# Fitting an antibody to an acidic surface of TrmB

How does a protein grip a surface crowded with carboxylates, groups that are already content in water? That is the problem posed by a TrmB N-terminal domain-containing transcription regulator from Halobacteria. The site centres on an acidic loop, with a few hydrophobic side chains among the charges.

Our binder is an antibody Fv, numbered sequentially along each chain. All structures and outcomes here are computed rather than measured, with each effect judged by comparing predicted interfaces.

Target sequence: MSEKQRTLENLLVDEQEISEEILHDLLADYIGIGKQSGDLIPQQPFRELTAKEKVVIVLLSQRARHELDMVETEWMTPTEISDQSGVKKGTIYPTVRELDNDGIVEDDDGSYRIPAHGLQEAREYIDGGGNNE

Starting sequences, our first working design: VH: EVQLVESGGGLVQPGGSLKLSCAASGFNSSNSAANWVRQAPGKGLEWVARIRPKSHNSDTYYADSVKDRFTISRDDSKNTAYLQMNNLKTEDTAVYYCARILEGGRKVYFYWGQGTLVTVSS VL: QTVVTQEPSLTVSPGGTVTLTCGSSTGAVTTDNYANWVQQKPGQAPRGLIGSTSSRYSGTPARFSGSLLGGKAALTLSGVQPEDEAEYYCLLFFIRPWVFGGGTKLTVL

Folding the sequences together gives this model.
């Protein structure tokens, strides 16, 4: 390879490894994933999260389930987010809009996900306690 | 335009082997799971095998009826998925369809090829 | 193991409404099963109609709609046309395999 290509290769990162580390570190305290069903099993700390934090954790869990080949897509509708998080749908809509504006969540035609470039922001948000102030 | 073209079907004796190909065009095949689906004469559709994109380690899955006899693979440089079929049996006689799912899409859709006929007969 | 069950056949008059169902042996069908409906006419490859439970493929006529109904995936045809006479397969995702139903032969009389 040319020296220029070798230099550019030094910019490459393992996006999957970084994503898995973030997902494990954030999710392990809040949720389990049913080995057989793929269902989210909330743990006690999840119940104490704010609505916004619950939405973030559920969307991170969707990425984790997608990585585990337990769902076919990273994207979730507001109804699916509501069902998995226990947050009422009327709260989901403004919450995902706020997360989109914050660069944590991305919207495509009414479906939402946390993209790979939003994982670090999501971690900082959850580690910072999710303060809306 | 998404296009999937299967090839490699034909007549083979029981115990024989065939390799099917599915050439894809009109999308980035490296982000696409590939599936093989078959339809025996007068019967319904049966899923056979799946290979995930390279970003998911090209993980493979098989129906029990073909496990250990069939091998799905991919060559993303050629935008092609393959099905190596070994130790063929008469019950493997079917039209074999390539079907692909685009990863990263918000909705789960299948794109279908036209099919290639495999006949396993003495 | 996992069985996906469809009505073997249904009949509808032109202009009528019919609903095809798709049940799972493992329990209620949910959006995590990503129900897909495909149409197949004799001698032809399958054609996708509905994916992710309710989303039409490009080119799917508006008379086709998908939903969840009573714990099953459902394909509803409103204002059925003679060209809708075909076999309809549903397929559901169960972690790591997709499973096809046996198909519904729709007759338009």

## 1. Light-chain T31M

Problem: Does the T31M variant retain, exceed or fall short of the working design's binding?

Solution: It is predicted to fall short. In CDR-L1, T31 hydrogen-bonds to E80 on a target helix and rests against it. With methionine, the antibody has no reliable placement. The longer side chain, lacking a hydroxyl, probably suits the carboxylate poorly. We keep T31.

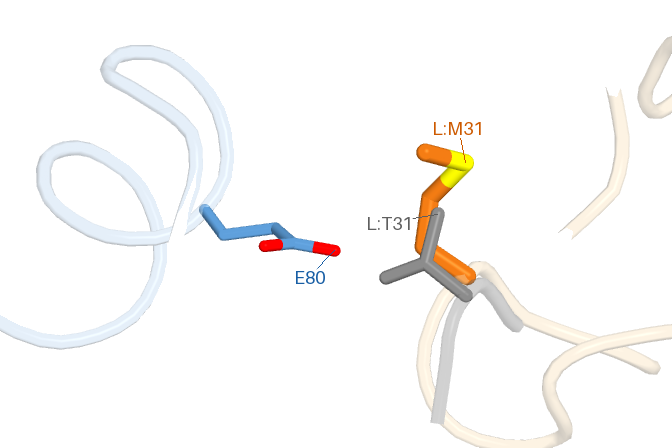
Light-chain T31M near target E80, overlaid on the earlier pose, with the old side chain gray, the new one orange and target residues blue. The close-ups each come from a single predicted structure, whose polar contacts are dashed; the text counts only contacts that most of the models share.

## 2. Light-chain F93P

Problem: Could F93P give the antibody a tighter hold?

Solution: No, the predicted hold is looser. The ring of F93, in CDR-L3, lies against target loop residues M70, V71 and E72. Proline removes that broad surface and may distort CDR-L3, either of which could explain why the variant finds no convincing pose. F93 stays.

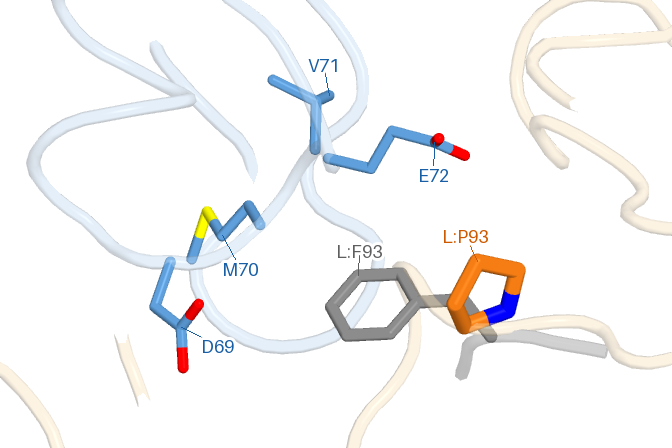
Light-chain F93P beside target D69, M70, V71 and E72.

## 3. Heavy-chain I101K

Problem: Is this binder improved by I101K?

Solution: It appears so in the prediction. In CDR-H3, isoleucine only grazes target E72. Lysine packs against that glutamate, forms a salt bridge with it and hydrogen-bonds to its backbone, plausibly a much better match for an acid. Elsewhere, the heavy-chain S55 backbone gains a hydrogen bond to target Q16, while light-chain W98 loses one to E72. K101 enters the working design.

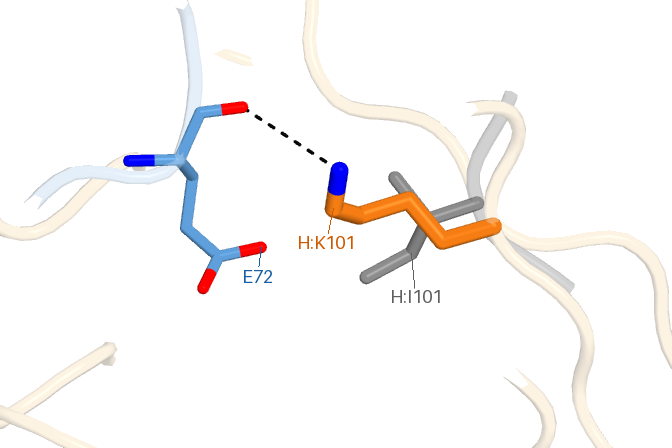
Heavy-chain I101K beside target E72.

## 4. Heavy-chain K101N

Problem: May I ask whether K101N reduces the hold on the target?

Solution: Yes, the modelled hold is reduced. Asparagine hardly reaches target E72, and the salt bridge from heavy-chain R50 to target D69 also disappears. Since isoleucine and asparagine both trail lysine, this position seems to need reach and positive charge. We keep K101.

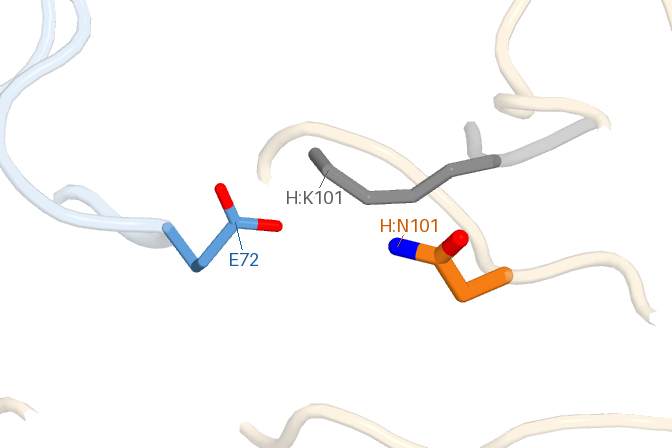
Heavy-chain K101N beside target E72.

## 5. Heavy-chain R106L

Problem: Can you explain what R106L does to binding?

Solution: It greatly impairs predicted binding. R106, in CDR-H3, lies against target W75 and the strand residues D108 and S111, forming a salt bridge with D108. The leucine variant has no dependable pose. Its branched shape may fit this patch badly, but there are no new contacts to tell us. R106 stays.

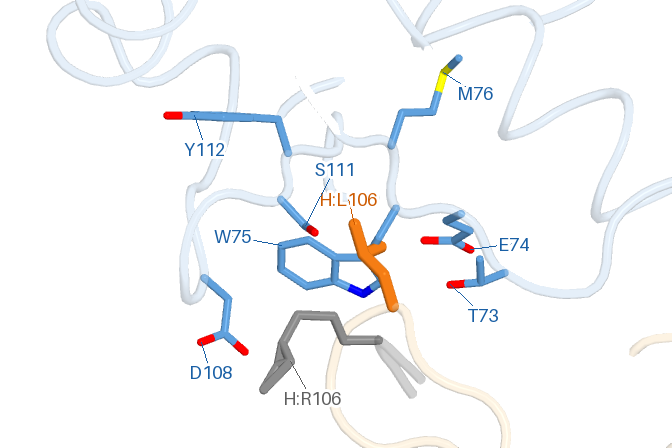
Heavy-chain R106L, overlaid on the earlier pose, near target W75, D108 and S111.

## 6. Heavy-chain V108T

Problem: How would V108T change the interaction?

Solution: We would expect a weaker one. This CDR-H3 valine sits against target E72, which threonine merely brushes. Heavy-chain K101 also loses its packing on E72, and heavy-chain G104 its backbone hydrogen bond to target W75. New salt bridges elsewhere do not compensate. As the two side chains are similar in size, valine's nonpolar character probably matters. We retain V108.

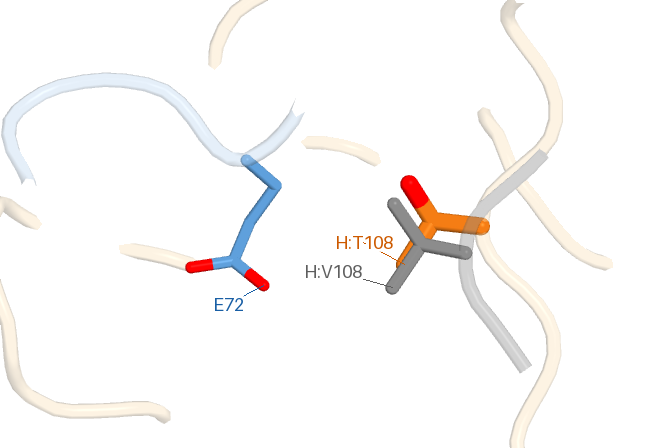
Heavy-chain V108T beside target E72.

## 7. Heavy-chain R106P

Problem: Does the R106P variant retain, exceed or fall short of the working design's binding?

Solution: It is predicted to exceed it. Proline gives up the salt bridge yet still packs against target W75, D108 and S111. Lost charge alone is therefore unlikely to explain the leucine result. Proline's compact ring may hold CDR-H3 in a shape that suits the patch. We carry P106 forward with K101.

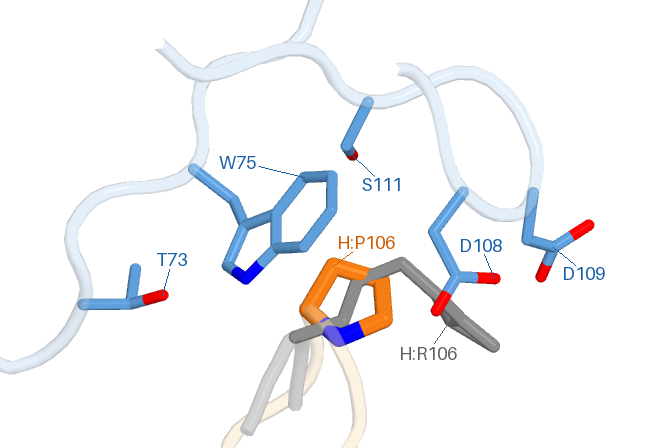
Heavy-chain R106P near target W75, D108 and S111.

## 8. Heavy-chain G105I

Problem: Could G105I tighten the antibody's hold?

Solution: No, the computed hold is far looser. G105, in CDR-H3, makes only glancing contact with target W75 and D108, yet with isoleucine the antibody cannot be placed with confidence. Glycine may permit a turn or a close approach that a branched side chain prevents. G105 stays.

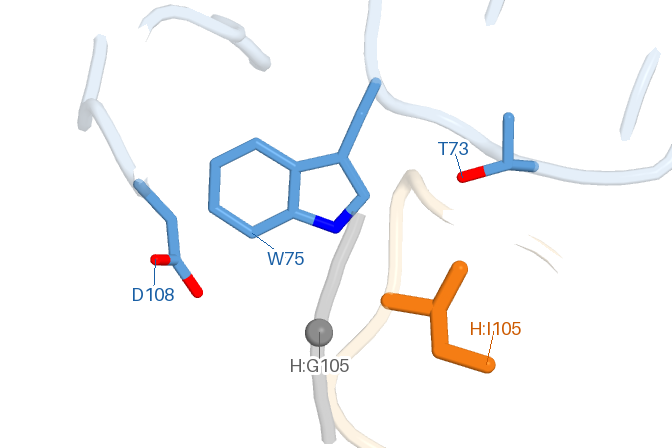
Heavy-chain G105I, overlaid on the earlier pose, near target T73, W75 and D108.

## 9. Heavy-chain P106W

Problem: Is the binder improved by P106W?

Solution: It appears not; predicted binding worsens sharply. Proline nestles against target W75, D108 and S111, whereas tryptophan yields no trustworthy pose. Taken with leucine, this suggests that the patch accepts a compact ring or a flexible arginine but resists hydrophobic bulk. We keep P106.

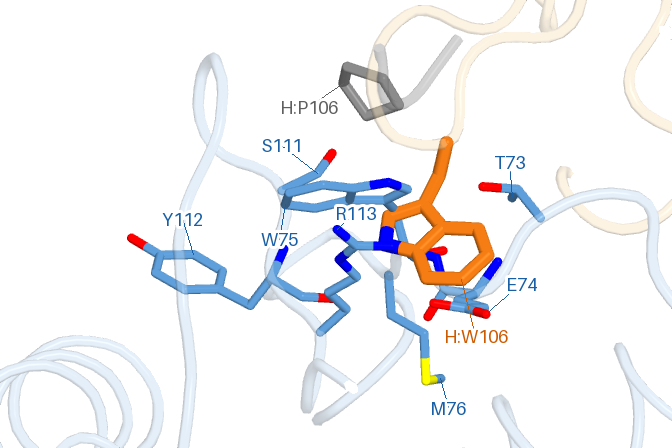
Heavy-chain P106W, overlaid on the earlier pose, near target W75, S111 and R113.

## 10. Heavy-chain R52D

Problem: If I may ask, does R52D reduce the hold on the target?

Solution: Yes, the predicted hold is reduced. From CDR-H2, R52 forms a salt bridge with target D69 and hydrogen-bonds to the helical backbone of target H66 and E67. Aspartate loses these contacts and sets a negative charge beside D69, which also loses its salt bridge with heavy-chain R50. Repulsion is a likely cause. R52 stays.

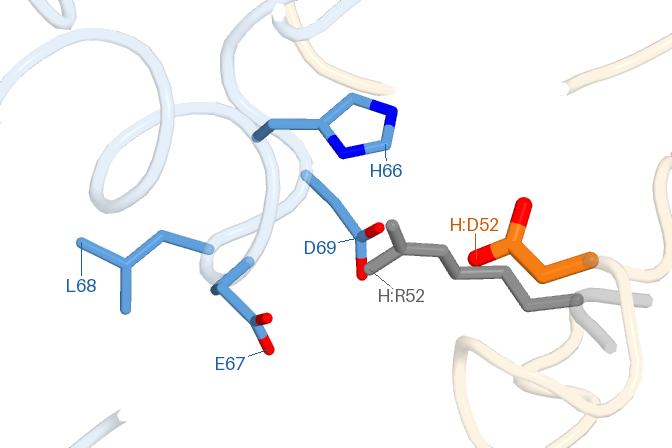
Heavy-chain R52D beside target H66, E67, L68 and D69.

## 11. Heavy-chain A33V

Problem: What does A33V do to binding, and why?

Solution: It enhances predicted binding, although neither residue at this CDR-H1 position keeps contact with the target. The gains appear in CDR-H3: E103 hydrogen-bonds to target H66, and the backbones of G104 and G105 bond to target W75 and T73, respectively, while P106 slips off target S111. Valine may brace that loop from within the antibody, but the contacts do not show how. V33 joins the working design.

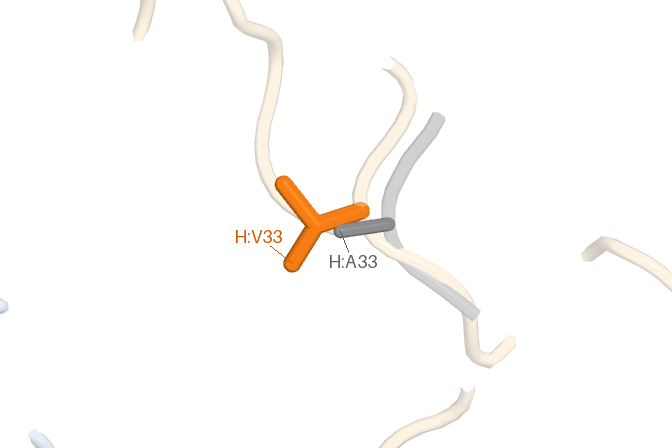
Heavy-chain A33V, with no target residue close enough to draw.

## 12. Heavy-chain E103R

Problem: How would E103R change the interaction?

Solution: It is predicted to weaken it greatly. Glutamate hydrogen-bonds to target H66, while arginine finds no lasting partner. The neighbouring glycines also lose their backbone bonds to target W75 and T73, suggesting that CDR-H3 shifts. Even on an acidic target, positive charge seems to help only when well placed. We keep E103.

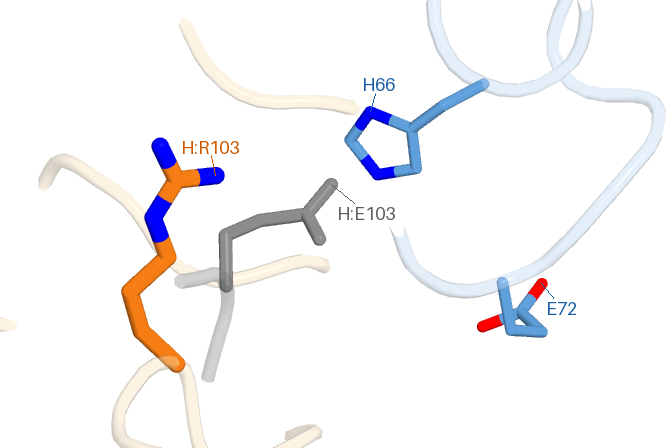
Heavy-chain E103R near target H66 and E72.

## 13. Heavy-chain G104F

Problem: Does the G104F variant retain, exceed or fall short of the working design's binding?

Solution: Its modelled binding falls far short. Glycine's backbone hydrogen-bonds to target W75, whereas phenylalanine makes no consistent contact. The large ring probably disfavors the loop shape that presents this backbone. G104 stays.

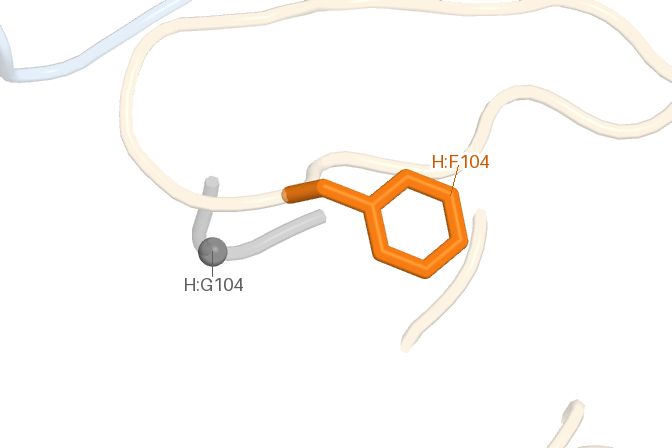
Heavy-chain G104F, with the old binder overlaid on the new pose and no target residue close enough to draw.

## 14. Heavy-chain R52S

Problem: Could R52S give the antibody a tighter hold?

Solution: No, the predicted hold stays similar. Serine replaces arginine's salt bridge and bonds to the target backbone with a hydrogen bond to target D69. Heavy-chain H56 may compensate, now bonding to D69 and leaning on target H66. Positive charge thus seems dispensable here, which supports repulsion as aspartate's drawback. The working design keeps R52.

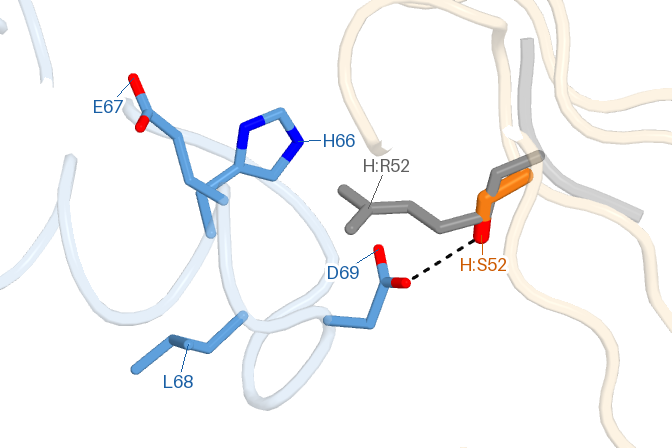
Heavy-chain R52S beside target H66, E67, L68 and D69.

## What this target wants

The best design carries the heavy-chain mutations A33V, I101K and R106P. It is predicted to bind far better than the start, through a confidently modelled interface.

Final sequences: VH: EVQLVESGGGLVQPGGSLKLSCAASGFNSSNSVANWVRQAPGKGLEWVARIRPKSHNSDTYYADSVKDRFTISRDDSKNTAYLQMNNLKTEDTAVYYCARKLEGGPKVYFYWGQGTLVTVSS VL: QTVVTQEPSLTVSPGGTVTLTCGSSTGAVTTDNYANWVQQKPGQAPRGLIGSTSSRYSGTPARFSGSLLGGKAALTLSGVQPEDEAEYYCLLFFIRPWVFGGGTKLTVL

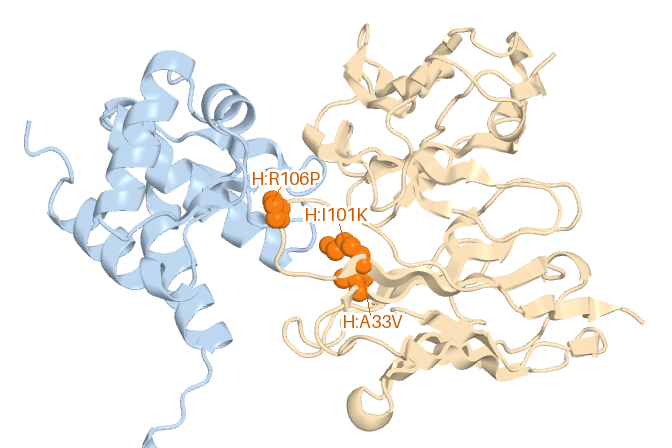
The final complex, with the target pale blue, the binder pale orange and side chains that differ from the start as orange spheres.

The predictions favor well-placed partners for the target's loop acids. Heavy-chain K101 pairs with E72, heavy-chain R50 bridges D69 and E72, and heavy-chain position 52 offers D69 a hydrogen-bond donor, either arginine or serine. Packing along the same loop comes from aromatic light-chain Y34, F93 and W98, and nonpolar valine is preferred to threonine at heavy-chain 108. On the target's helices, light-chain T31 hydrogen-bonds to E80, and heavy-chain E103 to H66.

Near target T73 and W75, the predictions favor a compact CDR-H3, with glycines at 104 and 105 and proline at 106, perhaps supported by heavy-chain V33. They disfavor hydrophobic bulk at heavy-chain 104 to 106, an acid at heavy-chain 52, arginine at heavy-chain 103, and giving up the light-chain T31 hydroxyl or F93 ring.